The target was bacterial aspartate 1-decarboxylase, the enzyme that converts aspartate to β-alanine.

Target sequence: MQRIICKSKLHGLHVTGKNLEYEGSITIDEDLLLASDILPNEMVQVINLNSGVRFETYIIKGERGSGVVYLNGGAARLGEVGDELIVMSSALMDTVDARNYTTRKIIVGPDNRVRE

Starting binder, a nanobody: EVQLLESGGGEVQPGGSLRLSCAASGFTLSDGLNSWYRQAPGKQREWVSTITFDDRIYYAESVKGRFTISRDNAKNTLYLQMSSLRAEDTAVYYCAKINFNPVNGSFMYVLQRYWGQGTLVTVKP

Backbone model:
Amino acid sequence: MQRIICKSKLHGLHVTGKNLEYEGSITIDEDLLLASDILPNEMVQVINLNSGVRFETYIIKGERGSGVVYLNGGAARLGEVGDELIVMSSALMDTVDARNYTTRKIIVGPDNRVRE
Amino acid sequence: EVQLLESGGGEVQPGGSLRLSCAASGFTLSDGLNSWYRQAPGKQREWVSTITFDDRIYYAESVKGRFTISRDNAKNTLYLQMSSLRAEDTAVYYCAKINFNPVNGSFMYVLQRYWGQGTLVTVKP
């Protein structure tokens, strides 16, 4: 039996910009993607904690260390700058692998930056 | 105590090669993200290369094909093999690690970046 498992989860992201002229996507600082094991073009679920809206889109990598989180295209209509997001990626696993898997969960600060 | 110690910098002719090393103590490199950055005089620090905890490798466009990042887990050491060096590669090179710090009583991590002291690379005419 295969299961859809939460592979990775980013907590505490805040929208830093919006871009209506691009295809629907979410741009995220590449440092955060690498830390959370999320790939460019990976399909993710986004939860907007301010509005309660949930949607799916794909990842565009943002400049490393920038703290950027952009909502692009149709996704830009689903949030405002400053909104807090949770971003989750999923994997398809058989039950044996799923039982031994631990979700990669990353918490960021209010500026979406890695602490120094 | 947590420490990153760079070595291998020096003077080299254009087109030459250098190998930088970064020895870690007080933590294990392979449990986080390991990166090289550089800072030329009067410029902002710029990202050069990263190797992840699961061995994914990334390069800045300016160094792709000329630099190779690697990690020796047994020696807890990060490397940057630089070849075809150019004048614009002159900079202080920094080793950096993003550590995954567990949050008490949860399966979440807070990210923390640590820097080495830097090692100077000078490409001479």

The site on the target comprised a helix bearing Asp31, Leu34 and Ala35, a strand from Arg104 to Ile107 with Lys9 and His11 nearby, and loop residues Asp37, Leu39, Arg64 and Val114 to Glu116. The binder engaged it mainly through CDR3, its third antigen-binding loop. Numbering is sequential along each chain and follows no antibody scheme.

However plausible, all structures and binding effects described here were predicted, not measured. Each trial was compared with the best design up to that point, called the parent sequence.

## Trial 1: Position 108

Methionine 108 in CDR3, which lay against the target's His11, Lys105 and Ile107, was changed to histidine. Predicted binding was greatly reduced. No reliable pose emerged, but histidine may have been too polar for this partly hydrophobic patch.

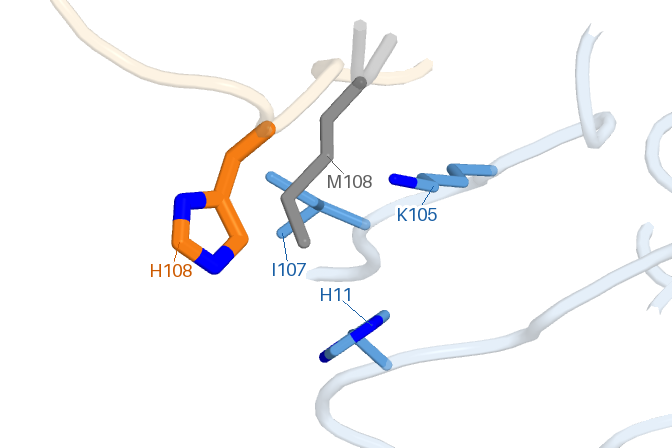
Methionine 108 (gray) to histidine (orange), overlaid on the parent pose, with target His11, Lys105 and Ile107 in blue. Dashes in these pictures mark polar contacts in a single prediction; only those that persist from model to model count as bonds in the text.

## Trial 2: Position 107

Phenylalanine 107 in CDR3, which only grazed the target's Lys105, was changed to proline. The variant ranked better and became the parent sequence. Proline made equally little contact with Lys105, so the contacts did not explain the gain; its ring may have steadied the loop.

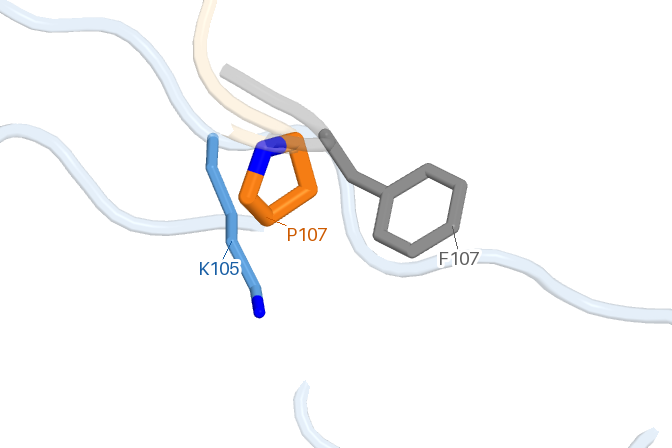
Phenylalanine 107 to proline, beside target Lys105.

## Trial 3: Position 50

Threonine 50 in CDR2 was changed to arginine. It had hydrogen-bonded to target Arg64 in the starting design, but now only brushed Arg64 and Leu34. Predicted affinity fell sharply, and the binder could not be placed with confidence. A long, positive side chain probably fitted poorly beside Arg64.

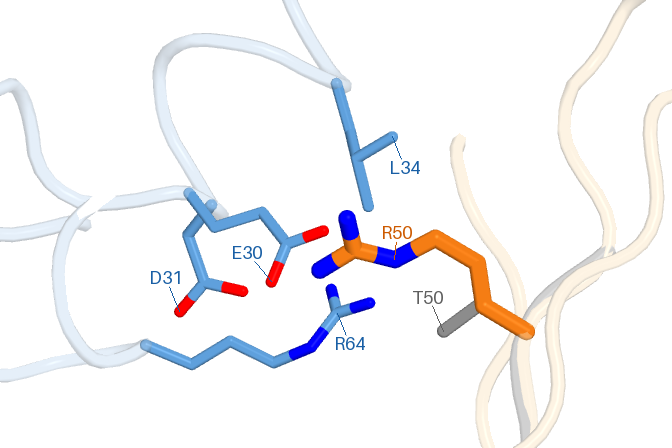
Threonine 50 to arginine, overlaid on the parent pose, near target Leu34 and Arg64.

## Trial 4: Position 113

Arginine 113 in CDR3 was changed to serine. It had formed salt bridges with the target's Asp31 and Glu116, contacted Val114 and shared a backbone hydrogen bond with Arg115. The change was predicted to destabilize the complex severely. No dependable pose remained, probably because short, neutral serine could not bridge the acidic residues.

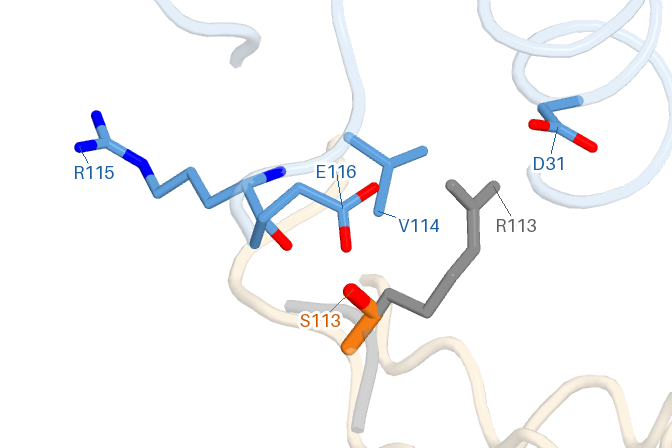
Arginine 113 to serine, overlaid on the parent pose, with target Asp31 and Val114 to Glu116.

## Trial 5: Position 98

Isoleucine 98 in CDR3, which rested on the target's Asp31 and Val114, was changed to proline. This variant ranked far worse and gave no trustworthy pose. Proline restricts the backbone and lacks an amide hydrogen, so it may have distorted the base of the loop.

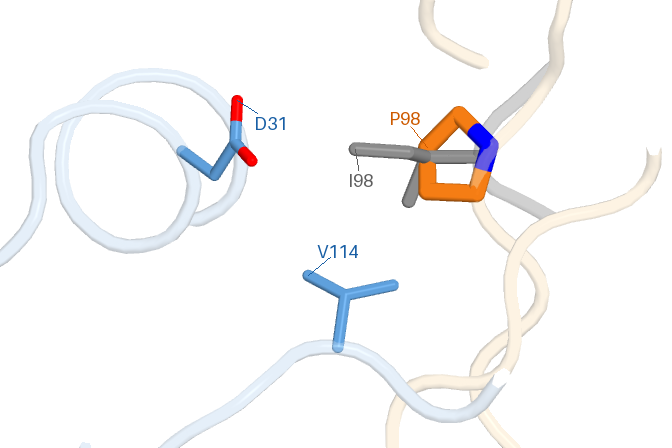
Isoleucine 98 to proline, overlaid on the parent pose, with target Asp31 and Val114.

## Trial 6: Position 33

Leucine 33 in CDR1, which met the target helix at Leu34 and Ala35, was changed to methionine. A large fall in predicted affinity followed. Methionine held no steady contact and the binder shifted, losing the contact of its Ile98 with target Val114 and the backbone bond of its Tyr109 with target Lys105. The longer, unbranched side chain apparently sat poorly against the helix.

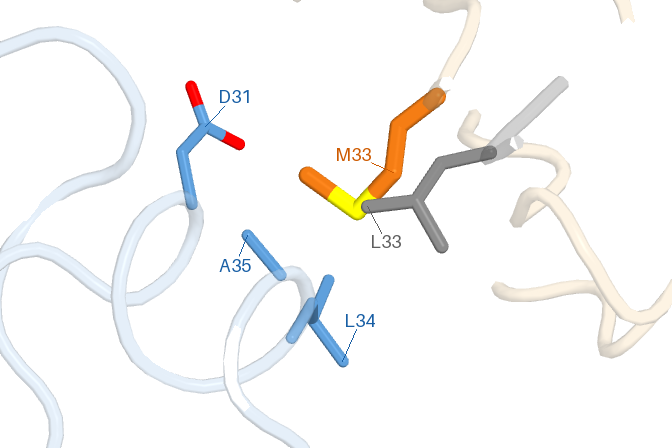
Leucine 33 to methionine, with target Asp31, Leu34 and Ala35.

## Trial 7: Positions 50 and 98

Threonine 50 to glutamate was combined with isoleucine 98 to methionine. The threonine had lightly touched target Leu34 and Arg64, while the isoleucine contacted target Asp31 and Val114. Predicted binding was strongly reduced, leaving the pose uncertain. Position 50 may not accept large, charged residues of either sign, but this trial alone could not separate the changes.

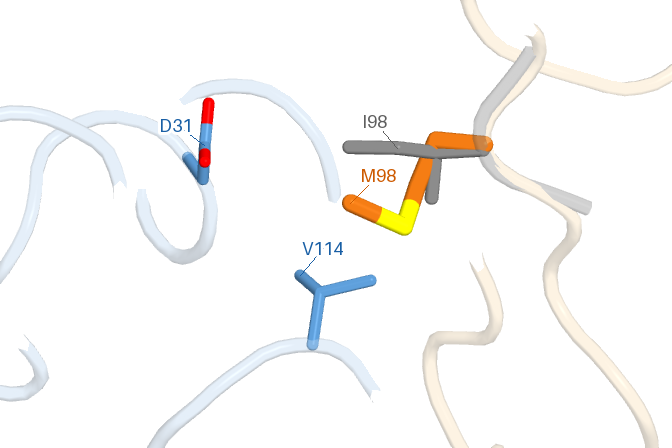
Isoleucine 98 to methionine, overlaid on the parent pose, with target Asp31 and Val114.

## Trial 8: Position 111

Leucine 111 in CDR3 was changed to alanine. It had nestled among the target's Ala35, Ile106 and Val114, with a backbone hydrogen bond to Arg115. The variant ranked far worse. The binder moved, leaving alanine in marginal contact with target Asn50 and Gly82 and separating binder Ile98 from target Asp31. Leucine had probably served as a hydrophobic anchor.

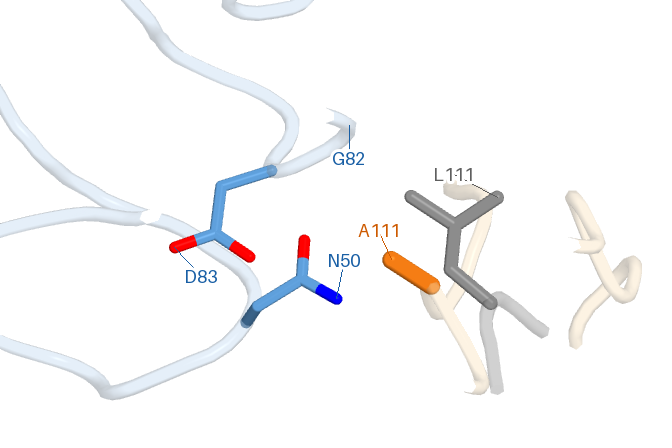
Leucine 111 to alanine, with the parent binder overlaid on the new pose, near target Asn50, Gly82 and Asp83.

## Trial 9: Position 108

Methionine 108, in contact with the target's His11, Lys105 and Ile107, was changed to tryptophan. Predicted affinity rose, and the change was carried forward. Tryptophan kept those contacts and also reached Lys9 and Ile106, while binder Phe53 and Pro107 settled against target Ala35 and Lys105, respectively. The broad, mostly nonpolar ring probably covered this patch better than methionine or histidine could.

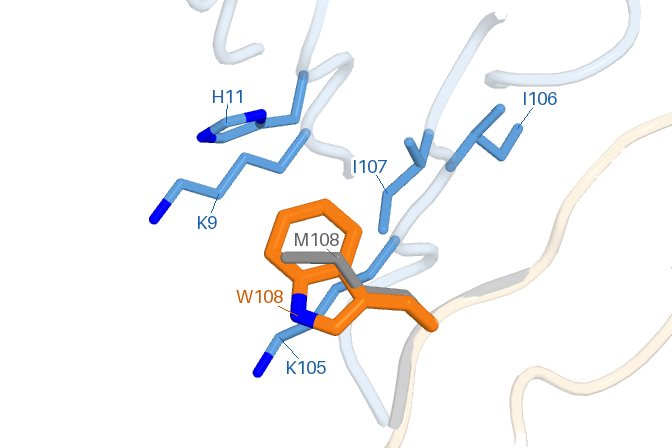
Methionine 108 to tryptophan, with target Lys9, His11 and Lys105 to Ile107.

## Trial 10: Position 111

Leucine 111, seated among the target's Ala35, Ile106 and Val114, was changed to asparagine. Severe destabilization of the complex was predicted, with no reliable pose. Asparagine is close to leucine in shape, but its polar amide probably lacked partners among these nonpolar side chains.

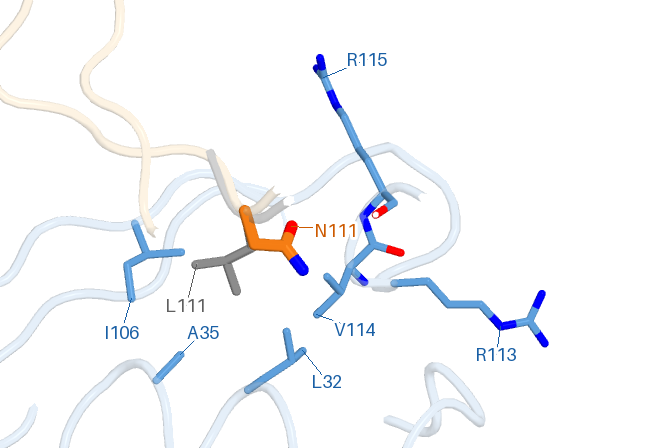
Leucine 111 to asparagine, overlaid on the parent pose, with target Leu32, Ala35, Ile106 and Val114.

## Trial 11: Position 33

Leucine 33, lying against target Leu34 and Ala35, was changed to valine. Predicted binding was essentially unchanged, and the parent sequence was retained. Valine kept both contacts, and binder Thr52 and Arg56 gained contacts with target Leu34 and Leu39, respectively. A smaller branched residue seemed sufficient here.

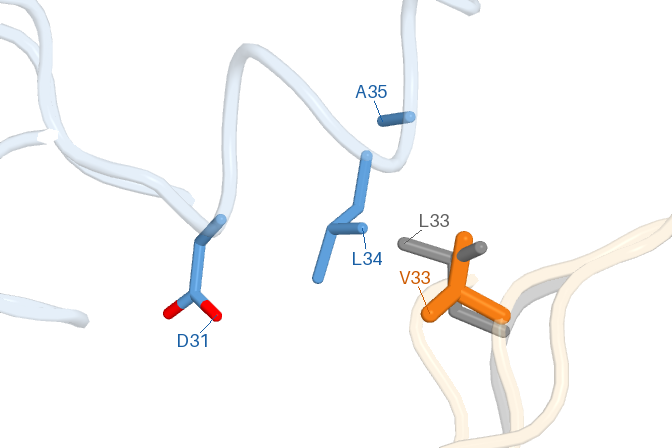
Leucine 33 to valine, with target Asp31, Leu34 and Ala35.

## Trial 12: Position 111

Leucine 111 to alanine was repeated in the parent sequence carrying Trp108, where leucine still touched target Ala35, Ile106 and Val114. Predicted affinity again fell steeply. Alanine retained the Val114 contact and the backbone bond to Arg115 but did not reach Ala35 or Ile106, and binder Phe53, Ile98 and Gln112 also lost interactions. Backbone pairing apparently could not compensate for the missing nonpolar bulk.

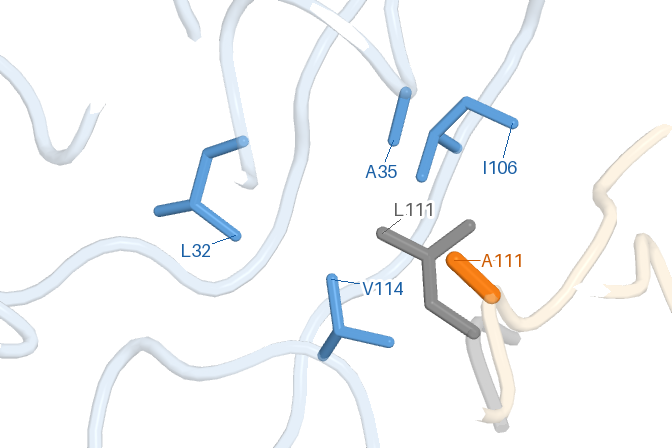
Leucine 111 to alanine, with target Leu32, Ala35, Ile106 and Val114.

## Trial 13: Positions 33 and 54

Leucine 33 to valine was paired with aspartate 54 to valine. The leucine had touched target Leu34 and Ala35, and the aspartate, in CDR2, had sat near the similarly charged target Asp37. Predicted binding was improved, and both changes entered the parent sequence.

Val33 contacted only Leu34, Val54 rested against Asp37, and binder Arg56 reached target Leu39. Because Val33 alone had been neutral, the gain probably reflected relief of charge repulsion at position 54, although that change was not tested alone.

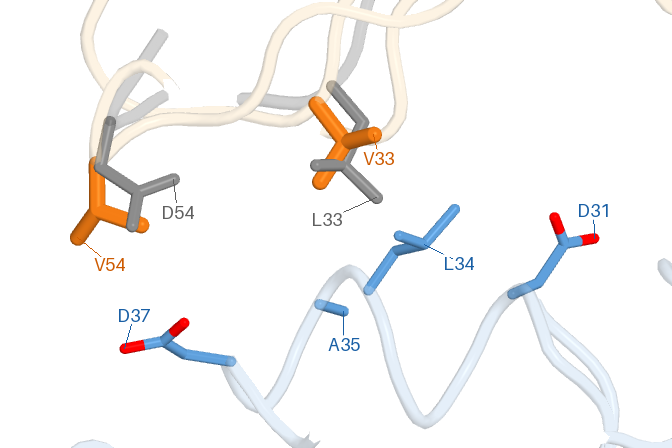
Leucine 33 to valine and aspartate 54 to valine, with target Asp31, Leu34, Ala35 and Asp37.

## Trial 14: Position 54

Valine 54, which leaned on target Asp37, was changed to threonine. The variant ranked about the same and was not kept. Threonine only skimmed Asp37, suggesting that the absence of negative charge mattered more than close packing.

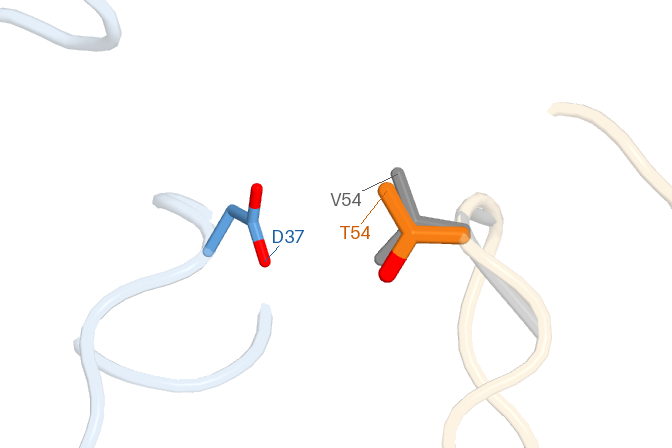
Valine 54 to threonine, beside target Asp37.

## Trial 15: Position 98

Isoleucine 98, in contact with target Asp31 and Val114, was changed to methionine, this time alone. Predicted affinity held level, and isoleucine stayed. Methionine preserved both contacts, as a flexible hydrophobic residue might. This implicated Glu50 in the loss in trial 7, although the parent sequence had since changed.

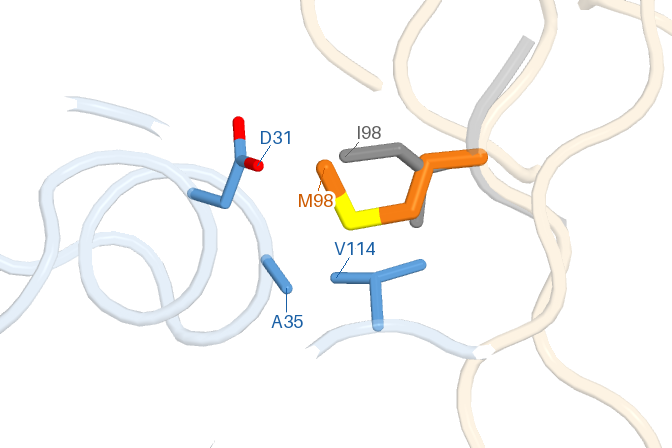
Isoleucine 98 to methionine, with target Asp31, Ala35 and Val114.

## Trial 16: Position 100

Phenylalanine 100 in CDR3, which covered target Ala35, Arg104 and Ile106, was changed to valine. Predicted binding was about unchanged, so the parent sequence stood. Valine scarcely reached Arg104, but the backbone of the binder's own Asp31 gained a hydrogen bond to that residue. Binder Thr52 and Phe53 also met target Leu34 and Ser36, respectively, and these gains may have offset the lost ring.

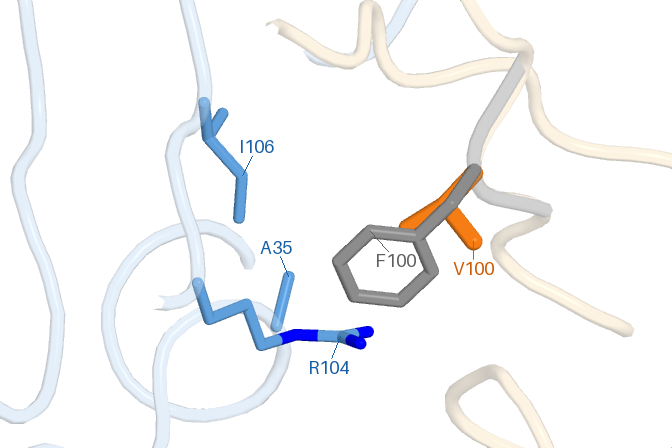
Phenylalanine 100 to valine, with target Ala35, Arg104 and Ile106.

## Trial 17: Position 103

Valine 103 in CDR3, which had no persistent contact with the target, was changed to isoleucine. The variant ranked alongside the parent sequence and did not replace it. Isoleucine just reached target Ile107, probably too lightly to matter.

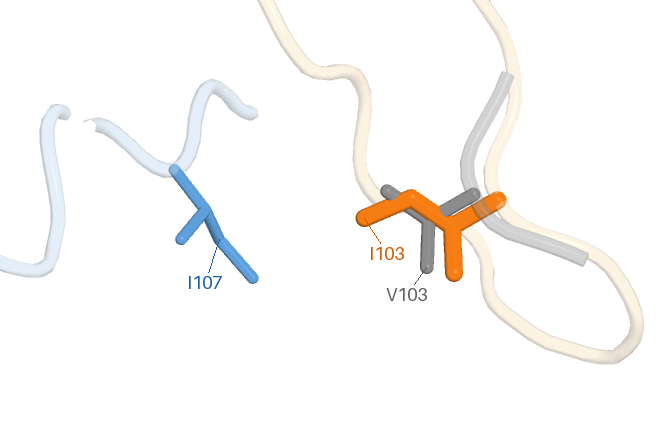
Valine 103 to isoleucine, near target Ile107.

## Trial 18: Positions 53 and 113

Phenylalanine 53 to methionine, in CDR2, was combined with arginine 113 to serine. The phenylalanine had contacted target Ala35 and Arg104, and the arginine had bridged target Asp31 and Glu116. The pair was predicted to destabilize the complex and was not adopted.

Methionine kept the ring's contacts, whereas serine retained only the backbone bond to target Arg115. Binder Gln112 and Trp115 also lost hydrogen bonds to that target loop, although binder Thr50 regained its bond to target Arg64. Given trial 4, the missing salt bridges were the likelier cause, but Met53 was not tested alone.

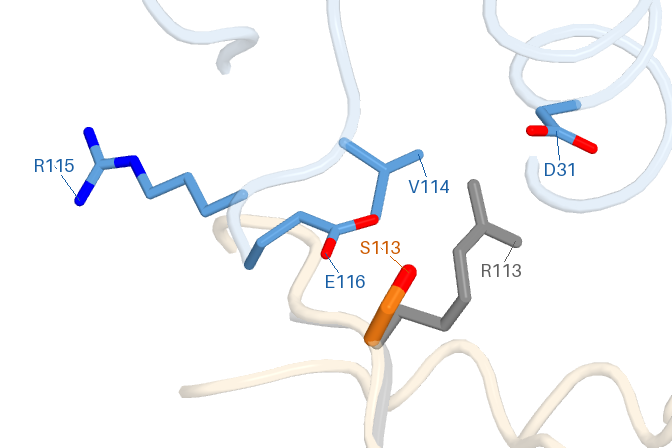
Arginine 113 to serine, with target Asp31 and Val114 to Glu116.

## The resulting design and the target's preferences

The best design came from trial 13 and ranked far better than the start, with a confidently predicted interface. It carried leucine 33 to valine, aspartate 54 to valine, phenylalanine 107 to proline and methionine 108 to tryptophan.

Final sequence: EVQLLESGGGEVQPGGSLRLSCAASGFTLSDGVNSWYRQAPGKQREWVSTITFVDRIYYAESVKGRFTISRDNAKNTLYLQMSSLRAEDTAVYYCAKINFNPVNGSPWYVLQRYWGQGTLVTVKP

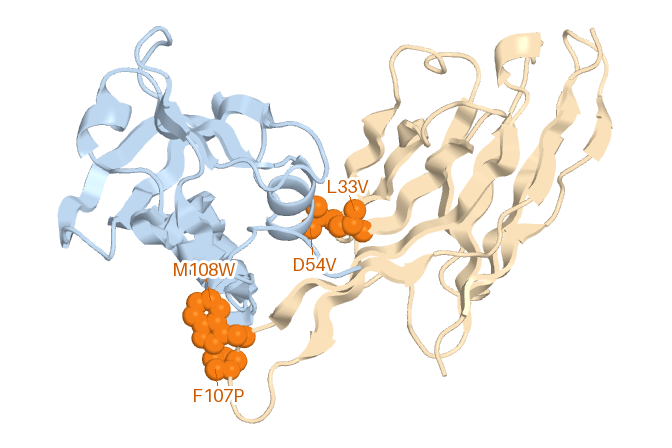
The final complex, with the target pale blue, the binder pale orange and side chains that differ from the start as orange spheres.

The predictions favored a CDR3 that paired its backbone with the target's, through binder Tyr109 to Lys105 and Ile107 and through binder Leu111 and Arg113 to Arg115. Along this stretch they favored a large aromatic residue at 108 over the target's strands, leucine at 111 among target Ala35, Ile106 and Val114, and arginine at 113 between target Asp31 and Glu116. Proline at 107, an uncharged residue at 54 and a branched hydrophobic residue at 33 completed the preferred pattern. Methionine at 98, valine at 100 and isoleucine at 103 were tolerated without benefit.

The predictions argued against small or polar residues at binder position 111, serine at 113, histidine at 108, proline at 98 and methionine at 33. They also disfavored large, charged residues at 50 and, by inference, a negative charge facing target Asp37.